# Replacements in a minibinder against an HhH-GPD domain-containing protein

The target is an HhH-GPD domain-containing protein from a Hydrogenothermaceae bacterium.

Target sequence: MEDLVSLPGVGRKTASVVLGNYFNIPSIAVDTHVNRVSRRLGLTSEEKTDKIEFELMKIIPKDEWIFFSNSLILHGRYICKSKKPDCLNCDFNKLCPSKNLYL

Starting binder sequence: SLMARFDRYESAAVRILDSDVATEEALREVTRLIDEAEYLTREVRRVIEEVGGVPQRYYNALRFLQGSLEELRDWKREIEEILAAEANQ

This is the structural model for those sequences.
Amino acid sequence: MEDLVSLPGVGRKTASVVLGNYFNIPSIAVDTHVNRVSRRLGLTSEEKTDKIEFELMKIIPKDEWIFFSNSLILHGRYICKSKKPDCLNCDFNKLCPSKNLYL
Amino acid sequence: SLMARFDRYESAAVRILDSDVATEEALREVTRLIDEAEYLTREVRRVIEEVGGVPQRYYNALRFLQGSLEELRDWKREIEEILAAEANQ
């Protein structure tokens, strides 16, 4: 896994902003589905997409960022929906701290 | 600024989408947020197209707007159905 934070003179915040903004380097895409699902799964307590992105990038290995983002987008769209999440068909059922709120 | 306006939209959208309260007040707020999301989507796209190398938060905002707009429209329809059912009692 390549870690730009280890480069001389490059901080993690600076690397993420510069690479993402100037060269469209991949980051973890955080939309409304990733925002909701990551909060429900307890991966973050933040509400703002930028802060959620930063926290998730500390947890998820860089080579999994695209897969993680796409997986959570689809999961949030079809399973862990904003209204009436389908917790009975949720693969995260056993580990999810929020499941009892919706069952 | 545009991004400050987006930040206020984001907070309100998260709050309303996390709520299952289906009142006339909620319907008004959802309708307002749909209008705001449509406006912000146009303006964020315009900035992205006019300015090379925009900050990443513009792309994050566009993704959030697209997804949240879909959810707000779905929630609006559901609130309207609930309120119509209550009017028929």

All structures and effects on binding described here are computed predictions, not measurements.

## Trial 1: Phe6→Tyr and Ser11→Asp

What do Phe6→Tyr and Ser11→Asp do in the binder's first helix? Together they are predicted to improve binding. Ser11 hydrogen-bonds to target Lys48, whereas negatively charged Asp11 forms a salt bridge with it. Position 6 has no lasting target contact either way, so the charge pairing is the likelier cause. This variant becomes the parent sequence, the design on which further replacements are made.

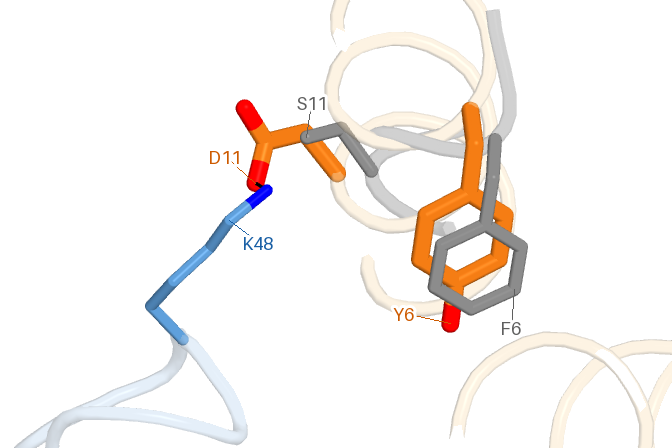
Ser11→Asp and Phe6→Tyr are shown with target Lys48, with old side chains gray, new ones orange and target residues blue. Only one of the repeated predictions is pictured each time, with dashes for its possible hydrogen bonds; some don't hold up in repeat predictions, and the text doesn't count them.

## Trial 2: Leu17→Met, Gln56→Asn and Phe64→Leu

How does the binder respond to Leu17→Met, Gln56→Asn and Phe64→Leu? It is predicted to bind much more weakly, and cannot be placed reliably on the target. In the parent sequence, Leu17 makes backbone hydrogen bonds with target Ser82 and Lys83, Gln56 has no persistent contact, and Phe64 rests against target Asp31, Thr32 and Thr49. Leucine may cover that patch less well than an aromatic ring, though any of the replacements could contribute. None is kept.

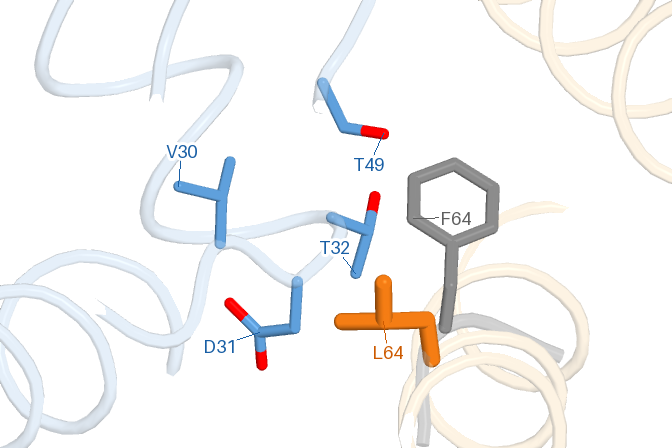
Phe64→Leu is overlaid on the parent pose beside target Val30, Asp31, Thr32 and Thr49.

## Trial 3: Glu10→Gln, Asp18→Tyr and Gln56→Asp

What follows from Glu10→Gln, Asp18→Tyr and Gln56→Asp? The set is predicted to impair binding severely, leaving the pose uncertain. Originally, binder Glu10 lies against target Lys48 and Thr49 and hydrogen-bonds to the latter, while Asp18 pairs with target Arg39. Tyrosine cannot form that salt bridge, one possible explanation among the three changes. The parent sequence stands.

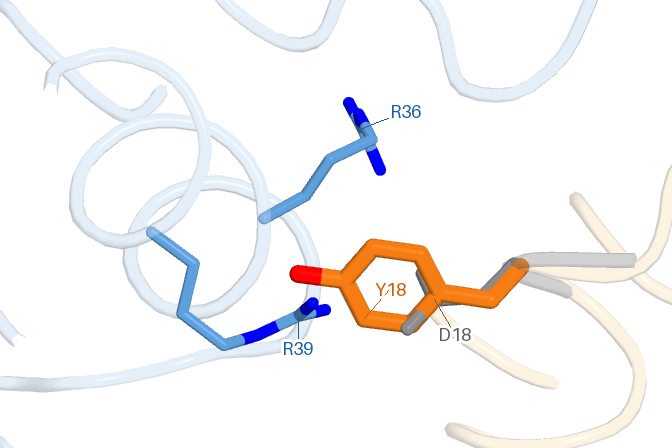
Asp18→Tyr is overlaid on the parent pose near target Arg36 and Arg39.

## Trial 4: Gly67→Ser

What is the effect of Gly67→Ser in the binder's third helix? The variant is predicted to bind much more tightly. Gly67 only grazes target Thr32, but Ser67 nestles against target Asp31 and Thr32 and hydrogen-bonds to the Thr32 backbone. A small polar side chain appears to fill space that glycine leaves empty, and serine also generally suits a helix better. Ser67 joins the parent sequence.

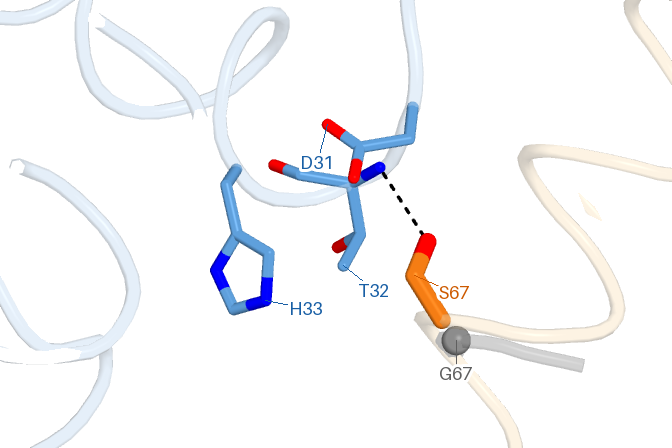
Gly67→Ser is shown beside target Asp31, Thr32 and His33.

## Trial 5: Glu10→Arg and Glu70→His

How do Glu10→Arg and Glu70→His fare? They are predicted to impair binding greatly, and no dependable pose emerges. Arg10 would bring positive charge near target Lys48, and His70 replaces a glutamate that forms a salt bridge with target Arg77. Either change could suit these basic residues poorly. Both are dropped.

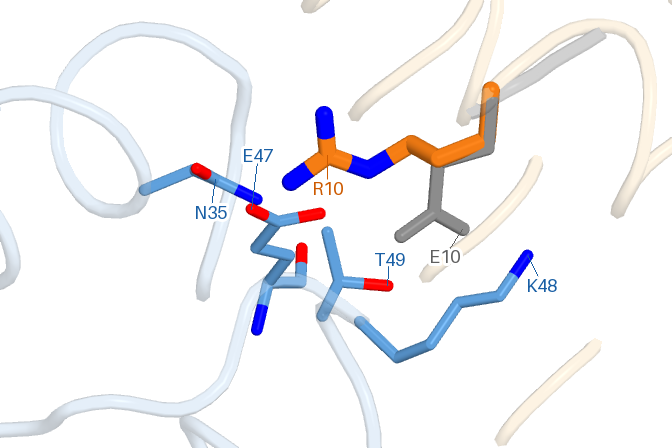
Glu10→Arg is overlaid on the parent pose near target Asn35, Glu47, Lys48 and Thr49.

## Trial 6: Glu86→Gln

Does Glu86→Gln, near the end of the binder's third helix, matter? Predicted binding is essentially unchanged. Neither side chain holds a contact with the target, so removing the charge probably has little to disturb. The parent sequence keeps Glu86.

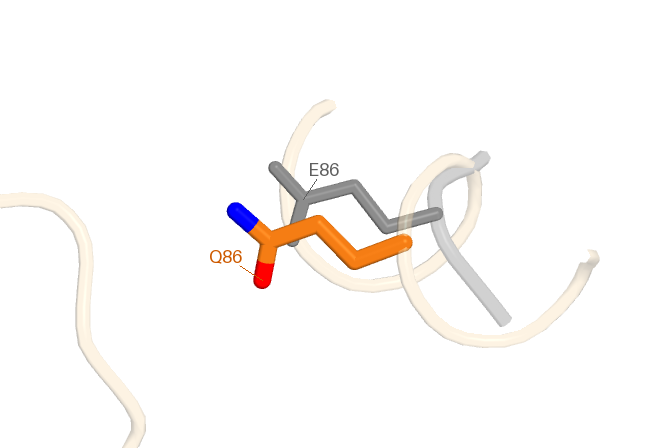
Glu86→Gln is shown with no target residue close enough to draw.

## Trial 7: Leu17→Ile and Glu71→Thr

What happens with Leu17→Ile and Glu71→Thr? The binder is predicted to bind far more weakly, with its placement in doubt. Glu71, in the third helix, normally lies against target Thr32 and His33, hydrogen-bonds to Thr32 and forms a salt bridge with Arg36. Threonine lacks its reach and charge. Isoleucine might also disturb the backbone bonds at binder position 17, so the cause is unresolved. Neither is retained.

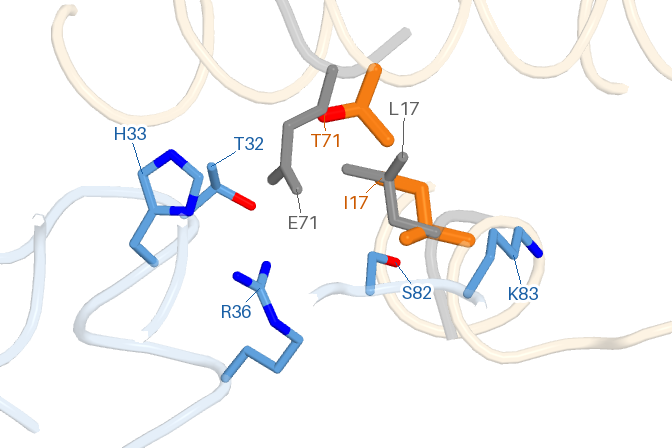
Glu71→Thr and Leu17→Ile are shown with target Thr32, His33, Arg36, Ser82 and Lys83.

## Trial 8: Val14→Ile, Gly52→Pro and Arg63→Tyr

Where do Val14→Ile, Gly52→Pro and Arg63→Tyr leave the design? Predicted binding stays about the same. Binder Val14 brushes target Asn35, Arg39 and Glu47, while the larger Ile14 settles against Glu47. Tyr63 extends Arg63's contact with target Ala29 to Asp31, and binder Gln56 gains a hydrogen bond to target Ser27. Loop position 52 stays unengaged. The added contacts bring no evident benefit, and the parent sequence remains.

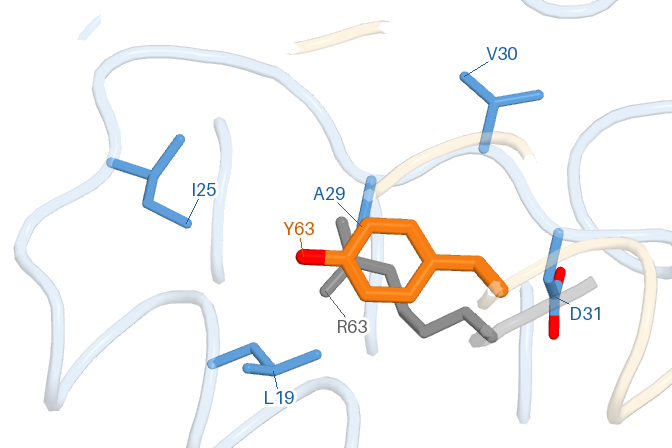
Arg63→Tyr is shown with target Leu19, Ile25, Ala29, Val30 and Asp31.

## Trial 9: Gly52→Ser and Glu71→Ala

What comes of Gly52→Ser and Glu71→Ala? The pair is predicted to impair binding. Ala71 keeps none of the glutamate's contacts with target Thr32, His33 and Arg36, and the binder shifts position. Binder residue 52 has no lasting contact before or after, making the lost glutamate the stronger suspect. The pair is discarded.

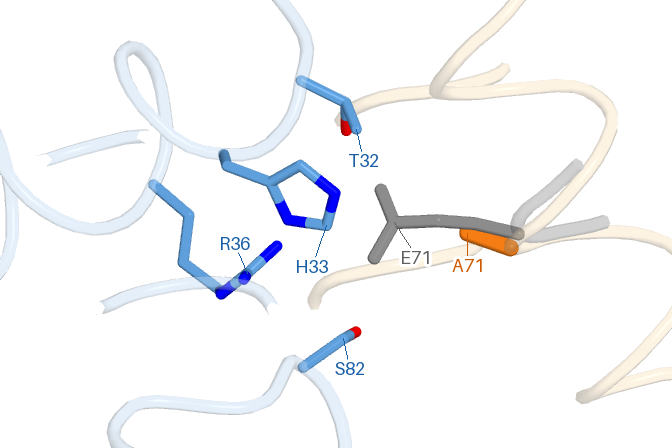
Glu71→Ala is shown with target Thr32, His33, Arg36 and Ser82.

## Trial 10: Asp7→Gly, Glu10→His and Phe64→Asn

How does the design take Asp7→Gly, Glu10→His and Phe64→Asn? It is predicted to bind much more weakly and has no trustworthy pose. Binder Asp7, which makes a backbone hydrogen bond with target Lys48, and Glu10 both give up negative charge near that lysine. Glycine may also loosen the first helix, and Asn64 lacks the broad ring that covers target Asp31, Thr32 and Thr49. These effects cannot be separated, and none of the replacements is kept.

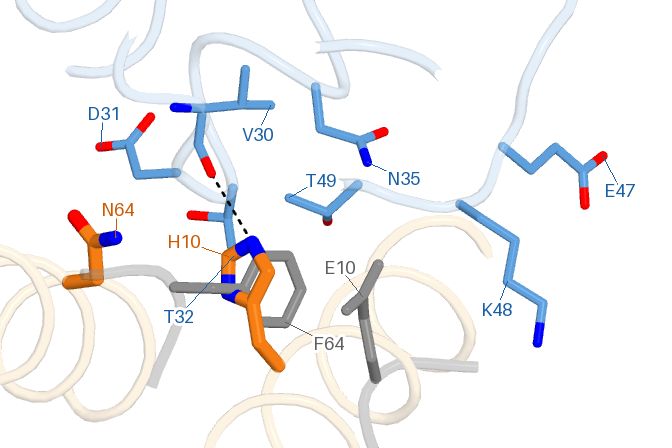
Glu10→His and Phe64→Asn are shown with target residues including Asp31, Thr32, Lys48 and Thr49.

## Trial 11: Val54→Ala

What does Val54→Ala do in the loop before the binder's third helix? It leaves predicted binding much as it was. Neither residue engages the target, which probably explains the tolerance. Val54 stays in the parent sequence.

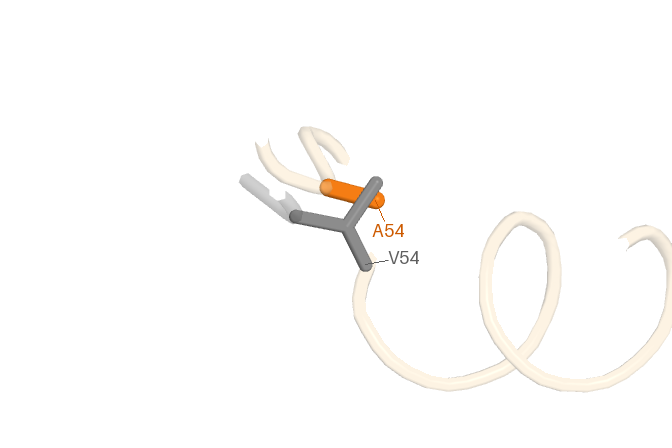
Val54→Ala is shown with no target residue within drawing range.

## Trial 12: Asp18→Met and Gln56→Ser

What is the result of Asp18→Met and Gln56→Ser? They are predicted to impair binding sharply. The salt bridge to target Arg39 disappears, with Met18 leaning on target Arg36 instead, while Ser56 skims target Ser27 and Glu53. As the binder moves, its Leu17 loses the backbone bond to target Ser82, and its Glu71 stops packing against target Thr32. New hydrogen bonds, from binder Ser67 to Thr32 and Glu71 to Ser82, apparently do not compensate.

Together with trial 3, this suggests that position 18 needs its charge, but Gln56 changes in both. The parent sequence is unaltered.

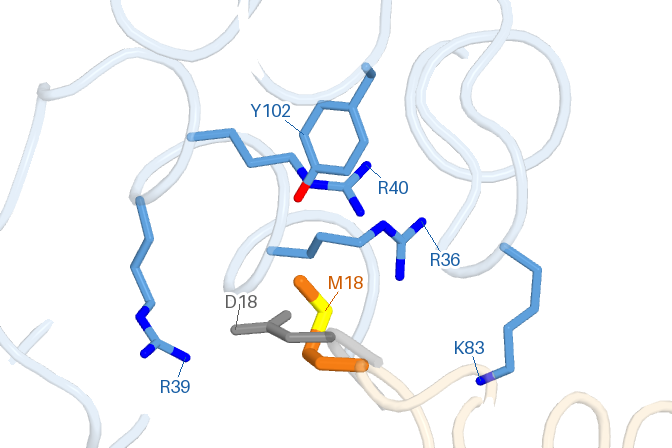
Asp18→Met is shown with target Arg36, Arg39, Arg40, Lys83 and Tyr102.

## Trial 13: Thr23→Asp, Val54→Ala and Glu86→Gln

What do Thr23→Asp, Val54→Ala and Glu86→Gln do together? This variant is predicted to bind more tightly. None of these binder positions holds a target contact before or after, so contacts do not explain the gain. The latter two replacements are neutral individually, which points toward Asp23, in a loop, or to a combined effect. All three enter the parent sequence.

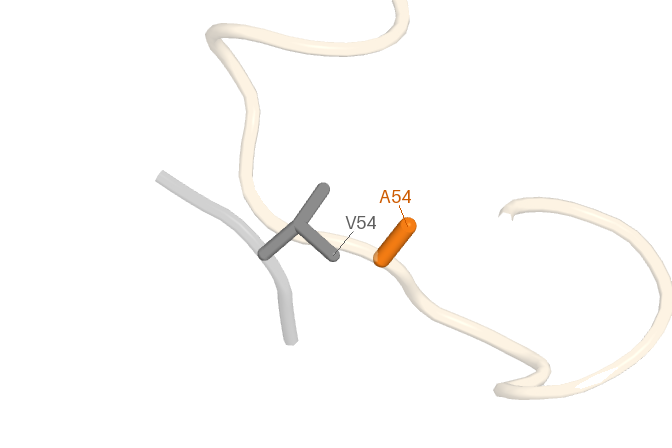
Val54→Ala is shown with no target residue near enough to include.

## Trial 14: Asp11→Ser and Arg63→Tyr

How do Asp11→Ser and Arg63→Tyr affect the design? It is predicted to bind more weakly. The salt bridge from binder position 11 to target Lys48 reverts to a hydrogen bond. Tyr63 touches target Ala29 and Asp31, as Arg63 now does, and binder Asn60 gains a hydrogen bond to target Glu53. Because Tyr63 appears in a neutral variant in trial 8, the lost charge pair is the more plausible cause. Asp11 and Arg63 remain.

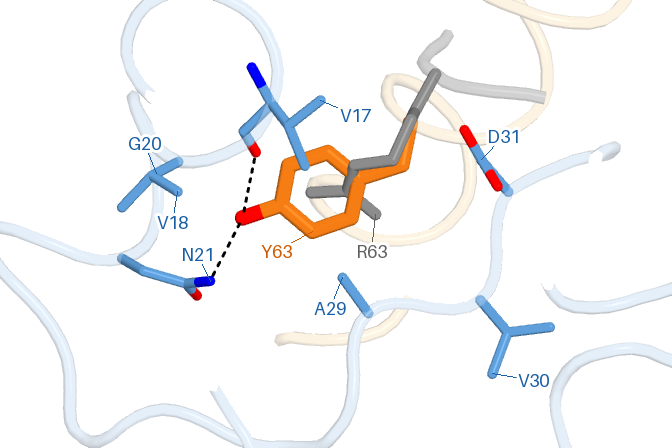
Arg63→Tyr is shown with target residues including Asn21, Ala29, Val30 and Asp31.

## Trial 15: Asp7→Ser and Glu10→Ser

What happens when Asp7→Ser and Glu10→Ser are combined? Predicted binding hardly changes. Both positions lose their contacts in the target's Lys48–Thr49 region. Elsewhere, binder Asn60 picks up target Ser27 and Ala29, and Ser67 gains a hydrogen bond to target Thr32. Packing is lost between binder Arg63 and target Asp31, and between Thr32 and both Ser67 and Glu71.

Glu10 therefore seems dispensable here. The earlier losses with glutamine, arginine or histidine may reflect those particular side chains or their accompanying replacements. The serines are not adopted.

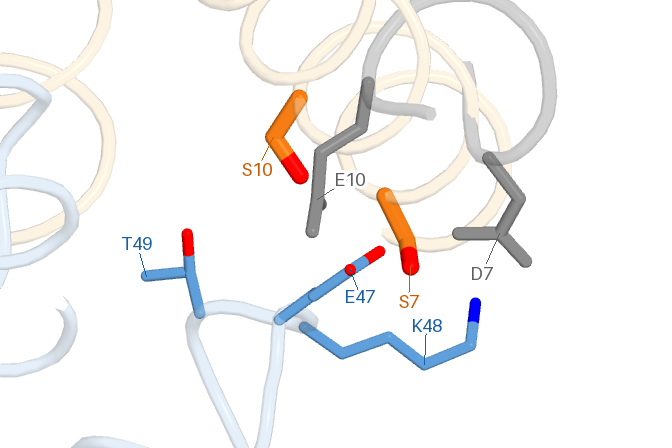
Glu10→Ser and Asp7→Ser are shown with target Glu47, Lys48 and Thr49.

## Trial 16: Glu71→Ser

What does Glu71→Ser do on its own? It is predicted to impair binding. Ser71 makes only glancing contact with target Thr32 and His33, losing the hydrogen bond to Thr32 and the salt bridge to Arg36. This isolates a contribution from Glu71 and, in agreement with the threonine and alanine variants, suggests that its length and charge matter. Glu71 is retained.

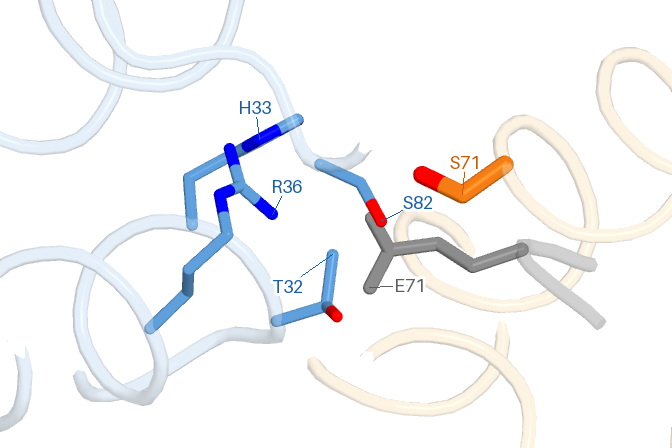
Glu71→Ser is shown with target Thr32, His33, Arg36 and Ser82.

## Trial 17: Val14→Ala and Ser68→Arg

How does the binder fare with Val14→Ala and Ser68→Arg? It is predicted to bind far more weakly, with no reliable placement. In the parent sequence, Val14 lightly touches target Asn35, Arg39 and Glu47, and Ser68 grazes target Thr32. Arginine might crowd this spot and add positive charge to an already basic surface, while alanine might leave a gap. Neither is carried forward.

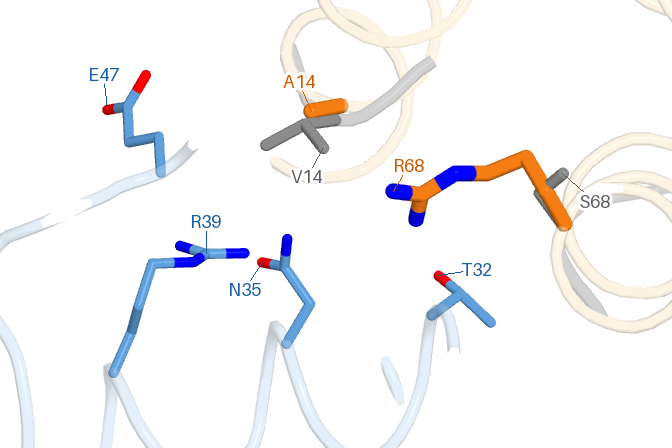
Ser68→Arg and Val14→Ala are overlaid on the parent pose near target Thr32, Asn35, Arg39 and Glu47.

## What the predictions favor

The best design comes from trial 13 and carries Phe6→Tyr, Ser11→Asp, Thr23→Asp, Val54→Ala, Gly67→Ser and Glu86→Gln. It is predicted to bind much more tightly than the starting binder, with a confidently modelled interface.

Final binder sequence: SLMARYDRYEDAAVRILDSDVADEEALREVTRLIDEAEYLTREVRRVIEEVGGAPQRYYNALRFLQSSLEELRDWKREIEEILAAQANQ

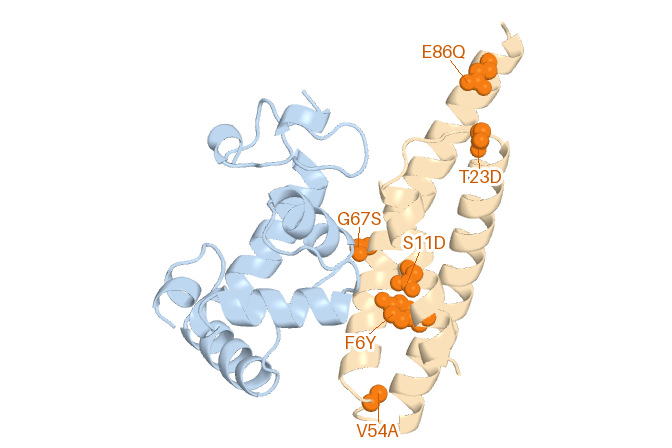
The final complex has the target in pale blue, the binder in pale orange and side chains that differ from the start as orange spheres.

The predictions favor acidic binder residues facing the target's basic ones: Glu71 at Arg36, Asp11 at Lys48 and Asp18 at Arg39. Only Glu71 is tested alone. Around target Asp31 and Thr32, they favor a small hydrogen-bonding serine at binder position 67 and probably the aromatic ring of Phe64.

The modelled interface also uses backbone bonds from binder Leu17 and Ser19 to the target's Ser82–Lys83 loop, Trp75 against target Lys83, and Glu78 paired with target Lys84. The last three binder positions go untested. Binder positions 7 and 10 accept serine together, and 54 and 86 tolerate the replacements tried.

The clearest things to avoid are glycine at binder position 67 and a short, uncharged residue at 71. Evidence from combined replacements also argues against removing the charge at 11 or 18, changing Leu17, shrinking Phe64, or placing arginine at 10 or 68.